Scientist: How does this 64-residue minibinder sit on its target, a tail assembly-like protein?

Target: MNIEINGTTYELRLGFRFSKALDKVYKMEQDVGGGQKVEIGMGVTLLYSYLSMGNFEAVVNFYTAGLLHHKKRPTEDEIIEAVENIAAEKGITEVAEECIEGLRESGFYRQLLTQIEEAEGTKAKKN

Starting design: MSEEERKLKLIALDLIYKRLAEELRKGHEEFEKEHGKSEEGKKRYRKHLRTLKRLFKVFEKRIQ

Colleague: It uses two helices. On the first, Ile11, Ala12, Leu13, Leu15 and Ile16 cover the target's strands from Met28 to Ile40, and Arg19 hydrogen-bonds to target Gln30 and the Glu29 backbone. Binder Leu20 bridges target Met28 and Leu46. On the second, Leu55 nestles among the target's helical Thr45, Tyr48, Ser49 and Ile116, while binder Phe56 and Phe59 meet the target's loop residue Met42. Every structure and binding outcome here comes from computation, not measurement.

Scientist: What does F59L do?

Colleague: It is predicted to bind better and becomes the parent, the design that further swaps build on. Leucine keeps the ring's contacts with target Met42 and Thr45, so a smaller hydrophobic group may simply fit more comfortably.

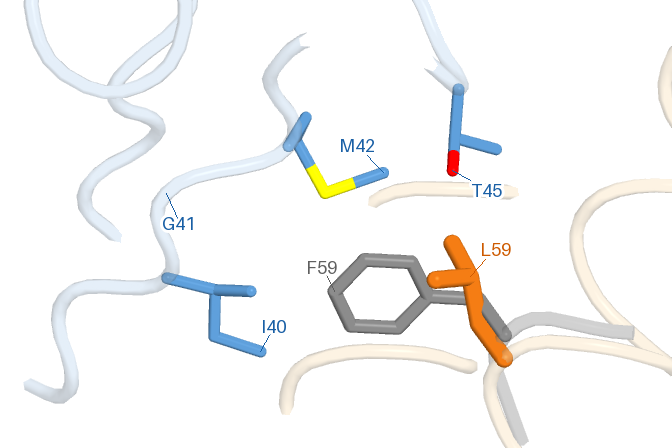
F59L beside target Met42 and Thr45, with the old side chain gray, the new one orange and target residues blue. Dashes in these pictures mark polar contacts in a single prediction; the text follows the consensus of the predictions, so the two can differ.

Scientist: And L8M/K9E, on the first helix?

Colleague: Predicted affinity is lower, so the parent stays. Binder position 8 trades target Gln36 for Val32, while position 9 only grazes target Val38 and Ile40 with either charge. These contacts don't explain the drop.

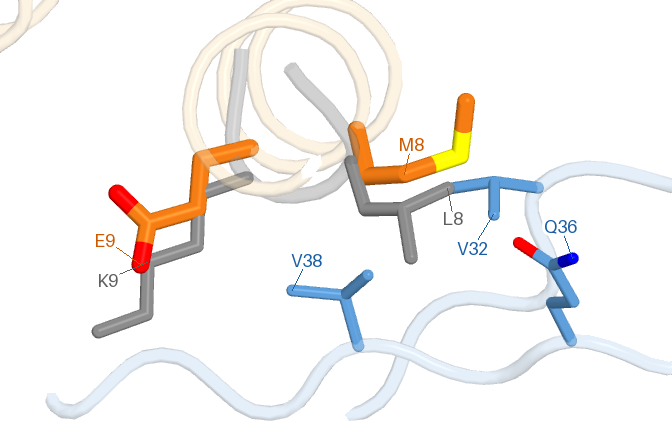
L8M/K9E near target Val32, Gln36 and Val38.

Scientist: What about R54E/L55V, on the second?

Colleague: That design is predicted to bind far better, and both swaps carry forward. Binder Val55 lets go of target Tyr48 but keeps Thr45, Ser49 and Ile116. Binder Glu54 stays against target Ala119 and Glu120, and binder Arg62 gains a hydrogen bond to target Thr45. Compact valine may seat the helix better, or removing arginine may ease repulsion from target Lys123; the effects can't be separated.

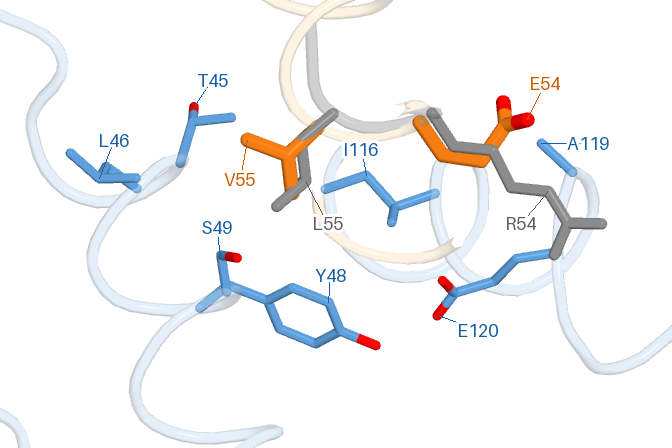
R54E/L55V among target Thr45, Tyr48, Ser49, Ile116, Ala119 and Glu120.

Scientist: How does A12L/E54L fare?

Colleague: It is computed to be strongly unfavorable. Binder Leu12 reaches beyond alanine's partners to target Glu39 and Ile40, but binder Ile11 loses target Val32, and binder Leu15 and Ile16 lose target Gln30. The added bulk may prop the helix off the strands. Binder Leu54 keeps glutamate's neighbors, though it could also contribute.

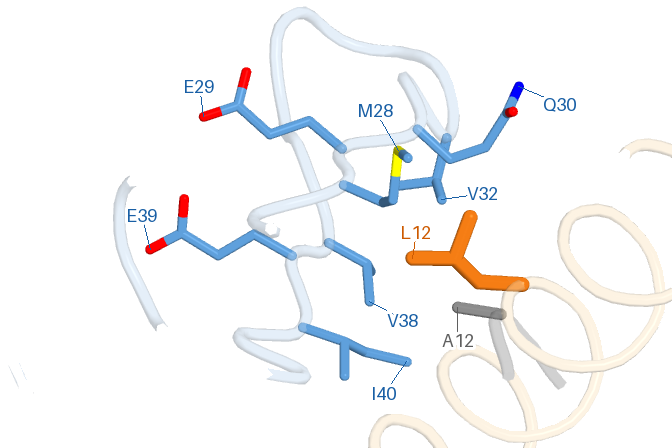
A12L facing target Gln30, Val32, Val38, Glu39 and Ile40.

Scientist: And K9L/L15K/I16Q/L59T?

Colleague: It is much less likely to bind, by the model, and has no reliable placement on the target. The parent's Leu15, Ile16 and Leu59 together cover target Met28, Gln30, Met42 and Thr45. Making all three polar plausibly removes too much hydrophobic packing.

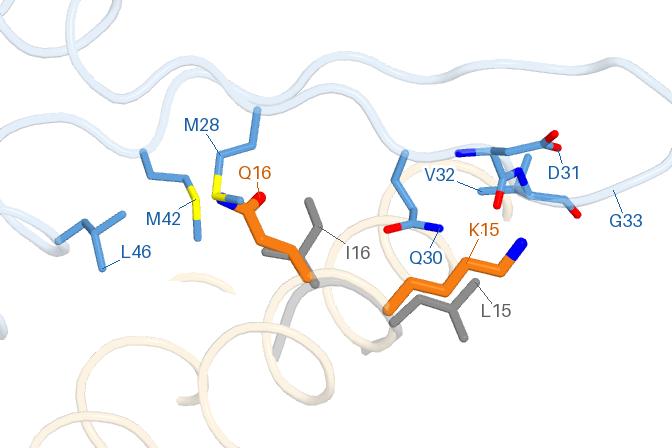
L15K/I16Q laid onto the parent's pose, near target Met28, Gln30 and Met42.

Scientist: What comes of T51V/R62Q?

Colleague: Predicted affinity is essentially unchanged, and the parent stays. Binder position 51 gives up its hydrogen bond to target Glu120 and rests on Tyr48 and Ser49. Binder position 62 loses its bond to target Thr45. Apparently neither bond is essential.

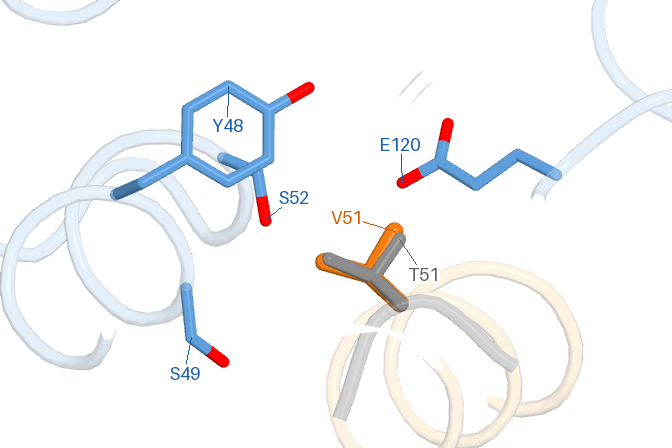
T51V beside target Tyr48, Ser49 and Glu120.

Scientist: What about K9W/E54L?

Colleague: It is predicted to bind worse. Binder Trp9 lies on target Val38 and Ile40, which lysine only brushes, and binder Leu54 still meets target Ala119 and Glu120. However, binder Ile16 loses target Met42 and binder Leu20 loses target Met28. New contact at the edge may not repay losses at the center.

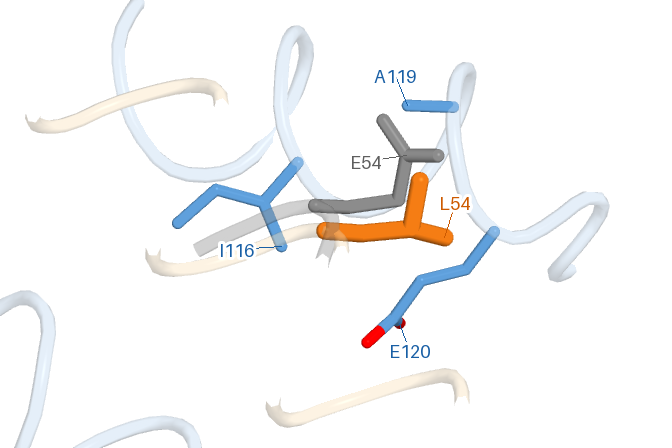
E54L near target Ile116, Ala119 and Glu120.

Scientist: And L8A/L13F/I16F/R50L?

Colleague: Predicted affinity is much lower. Both new rings touch target Met28, but binder Leu20 loses that contact and binder Arg19 loses its bond to the target backbone, which suggests crowding. Binder Ala8 also scarcely reaches the strands, and position 50 moves from target Glu120 to Lys123, so no single swap takes the blame.

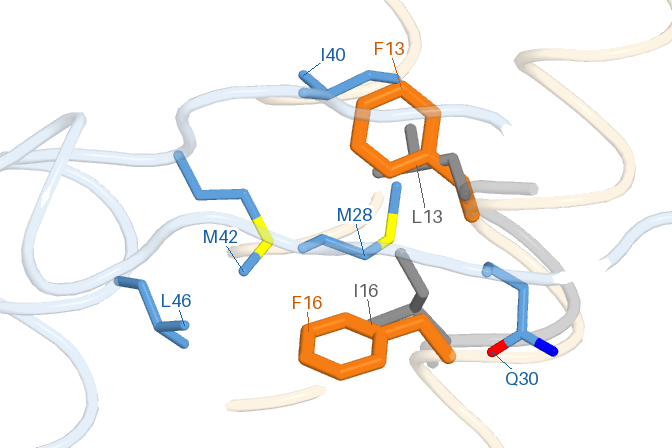
L13F/I16F among target Met28, Gln30, Ile40 and Met42.

Scientist: What does L15T do alone?

Colleague: The swap is computed to be unfavorable. Threonine still touches target Gln30, but binder Arg19, a helical turn away, loses its hydrogen bond to the backbone of target Glu29. Leucine's longer nonpolar side chain may help hold that arrangement together.

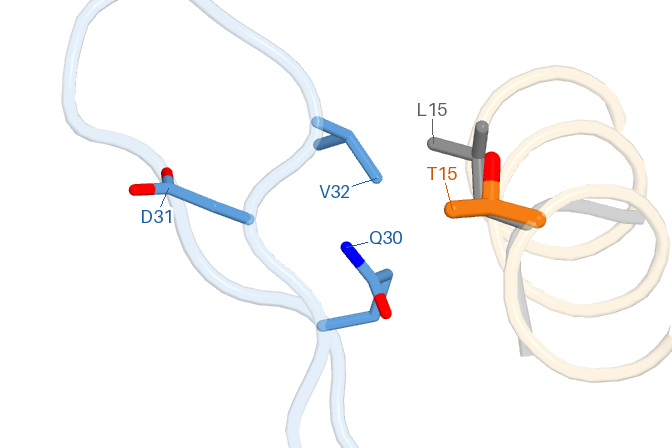
L15T beside target Gln30, Asp31 and Val32.

Scientist: How about L15V/E54F/K61I/R62H?

Colleague: This design is predicted to bind far worse. Binder positions 15 and 54 keep their partners, Ile61 makes no lasting contact, and His62 lacks arginine's bond to target Thr45. Binder Leu20 leaves target Leu46, and binder Arg19 again loses its backbone bond, consistent with a need for leucine's reach at 15.

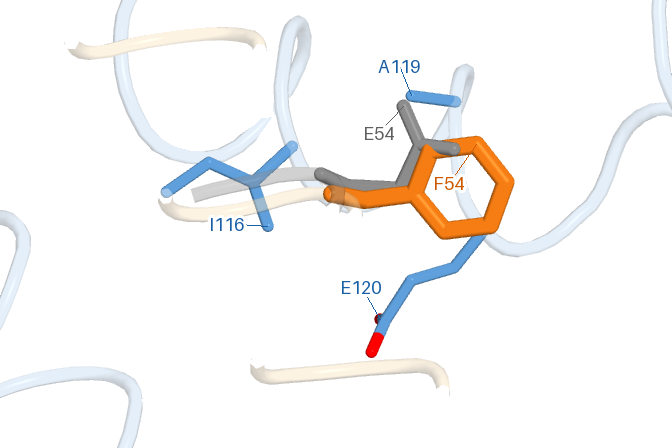
E54F near target Ile116, Ala119 and Glu120.

Scientist: And E54L/V55W/V58N/K61G?

Colleague: By the model, binding is far less likely. The pose shifts, with binder Trp55 leaving target Ser49 and Ile116 for Val44, Tyr109 and Leu112. Binder Asn58 loses valine's hold on target Leu112, Gln115 and Ile116. Tryptophan is probably too large for valine's niche, and asparagine poorly suited to the largely nonpolar patch beside it.

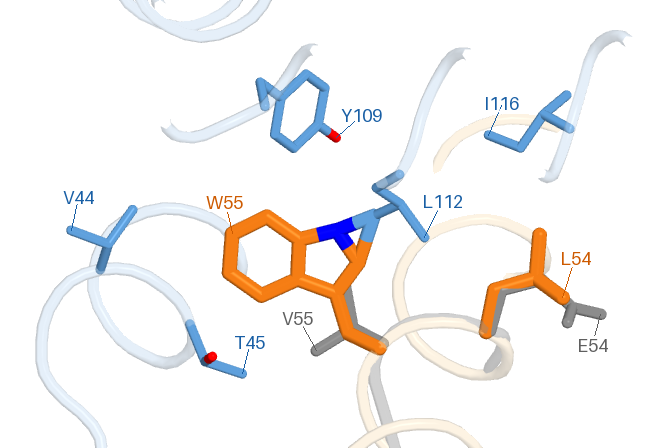
E54L/V55W, with the old binder laid onto the new pose, near target Val44, Tyr109, Leu112 and Ile116.

Scientist: What happens with L8H/L20Y/E54Y/V55N?

Colleague: Predicted affinity is far lower, and no trustworthy pose emerges. The swaps replace binder Leu20, on target Met28 and Leu46, and binder Val55, between the target's helices. Disturbing hydrophobic anchors on both binder helices is a plausible cause.

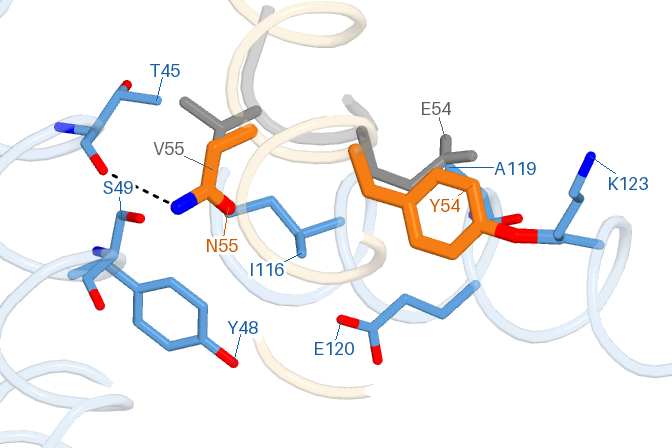
E54Y/V55N with target Thr45, Ser49, Ile116 and Glu120.

Scientist: And K53R/E54K?

Colleague: It is predicted to bind better and becomes the parent. Binder Arg53 reaches the target loop at Gly121, Thr122 and Lys123, where lysine has no stable contact. Binder Lys54 lies along target Ile116, Ala119 and Gly121 and hydrogen-bonds to the Glu117 backbone. Long side chains that donate hydrogen bonds seem to suit this helix end, even though binder Thr51 loses its bond to target Glu120.

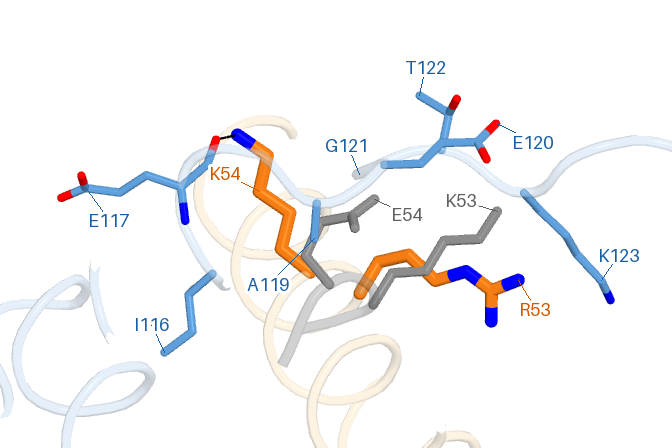
K53R/E54K along target Ile116, Glu117, Gly121, Thr122 and Lys123.

Scientist: What about A12N/R19E?

Colleague: The pair is computed to be highly unfavorable, leaving the binder's position uncertain. Glutamate cannot donate hydrogen bonds as binder Arg19 can at target Glu29 and Gln30. Asparagine adds polar bulk where binder Ala12 fits against target Gln30 and Val38. Either could be responsible.

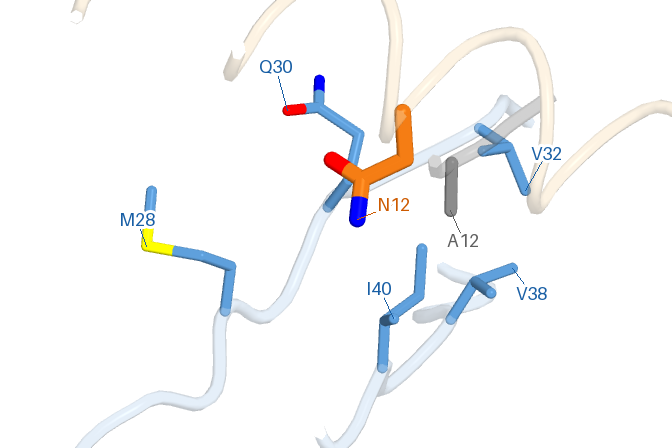
A12N near target Gln30, Val32 and Val38.

Scientist: How does L13Y/L20V/R50I/K54A do?

Colleague: It is predicted to bind much worse. Binder Val20 falls short of target Met28 and Leu46, and binder Ala54 cannot bond to the backbone of target Glu117. Binder Tyr13 adds target Met42 and binder Ile50 moves to target Glu120, apparently without making up for the shortened side chains.

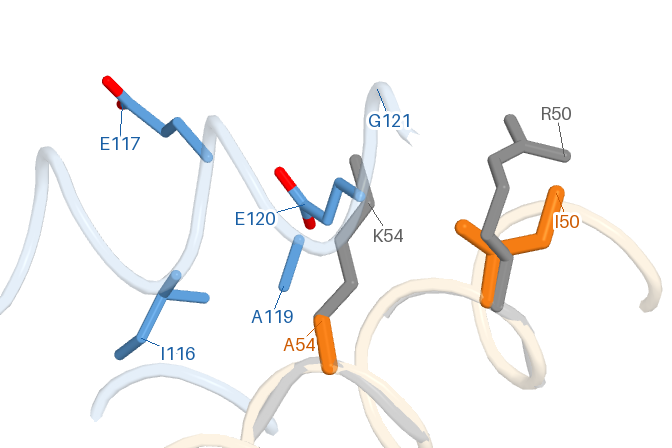
R50I/K54A beside target Glu117, Ala119, Glu120 and Gly121.

Scientist: And L8V/V58H?

Colleague: Predicted affinity is lower. Binder Val8 settles on target Gln36 and binder His58 adds target Leu112, but binder Arg50, Thr51 and Lys54 lose target Gly121, Tyr48 and Ile116, respectively. The larger ring may nudge the second helix out of place.

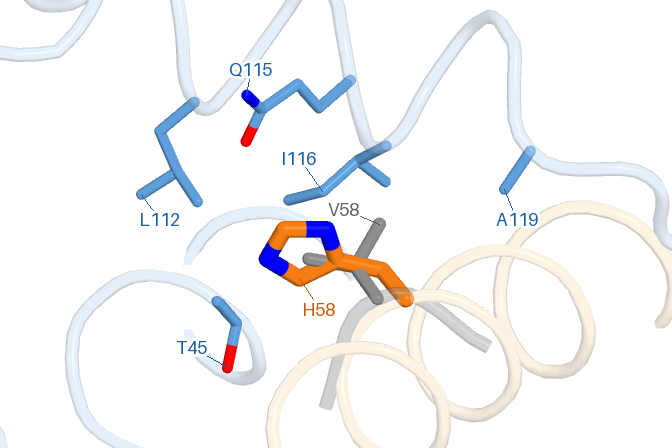
V58H facing target Leu112, Gln115 and Ile116.

Scientist: What of K18E/H48N/T51V/R62Q?

Colleague: It is more likely to bind, by the model, and becomes the parent. Binder position 18, previously without a stable partner, forms a salt bridge with target Lys123. Binder Asn48 keeps histidine's contact with target Met53, and binder Lys47 gains a hydrogen bond to the backbone of target Ser52. Since T51V/R62Q is neutral in an earlier parent, K18E or H48N is the likelier contributor, though neither is isolated.

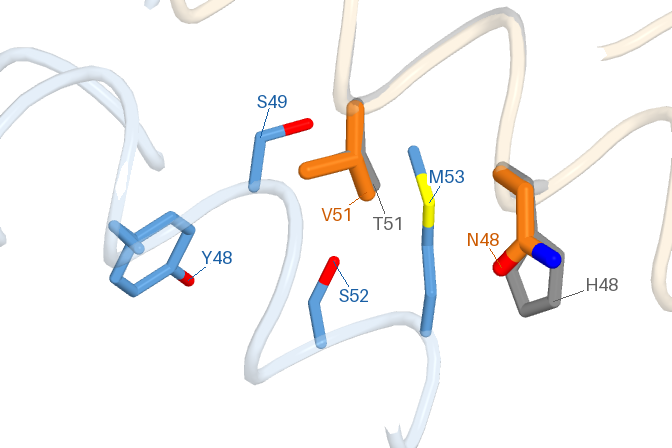
H48N/T51V beside target Tyr48, Ser49, Ser52 and Met53.

Scientist: And Y17H/V55N?

Colleague: That design is predicted to bind far worse. Binder position 17 has no consistent target contact either way. Binder Asn55 hydrogen-bonds to target Ser49 and the Thr45 backbone, but loses valine's packing against target Leu46 and Ile116. Burying an amide costs it its bonds to water, so the new bonds probably cannot replace that hydrophobic fit.

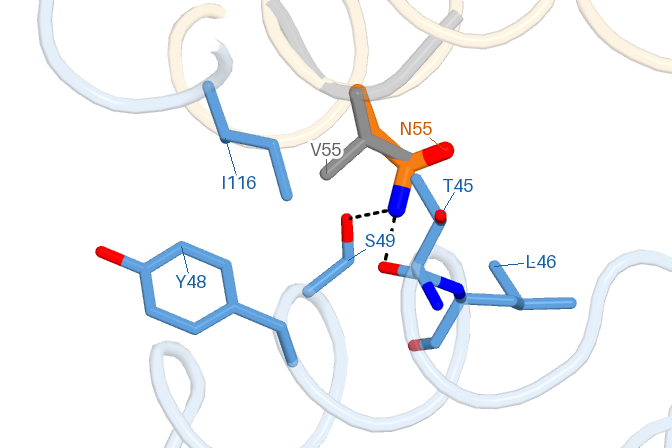
V55N among target Thr45, Leu46, Ser49 and Ile116.

Scientist: Which design is best overall?

Colleague: The one carrying K18E/H48N/T51V/K53R/R54K/L55V/F59L/R62Q. It is predicted to bind far better than the start, with a confidently modelled interface.

Final design: MSEEERKLKLIALDLIYERLAEELRKGHEEFEKEHGKSEEGKKRYRKNLRVLRKVFKVLEKQIQ

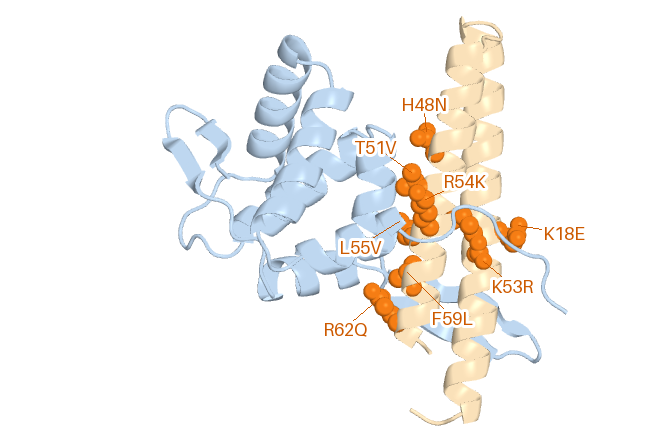
The whole final complex, with the target pale blue, the binder pale orange and side chains that differ from the start as orange spheres.

Scientist: So what does this target want from a binder?

Colleague: Along the target's strands, the predictions favor a small Ala12 and aliphatic Leu13, Leu15, Ile16 and Leu20 on the binder, with Arg19 bonding to the target backbone. Against the target's helices, they favor modestly sized hydrophobic residues: binder Val55, Val58 and Leu59. Around the target loop ending at Lys123, they favor charged partners, with binder Arg53 and Lys54 lying along it and binder Glu18 forming a salt bridge.

They disfavor extra bulk at binder positions 12, 13, 16 and 55, shorter side chains at 15 and 20, polar replacements for the hydrophobic anchors, and nonpolar or aromatic residues at 54. Most of those lessons come from combined swaps, so they are tendencies. Across these designs, added contacts rarely raise predicted affinity when the central packing is lost.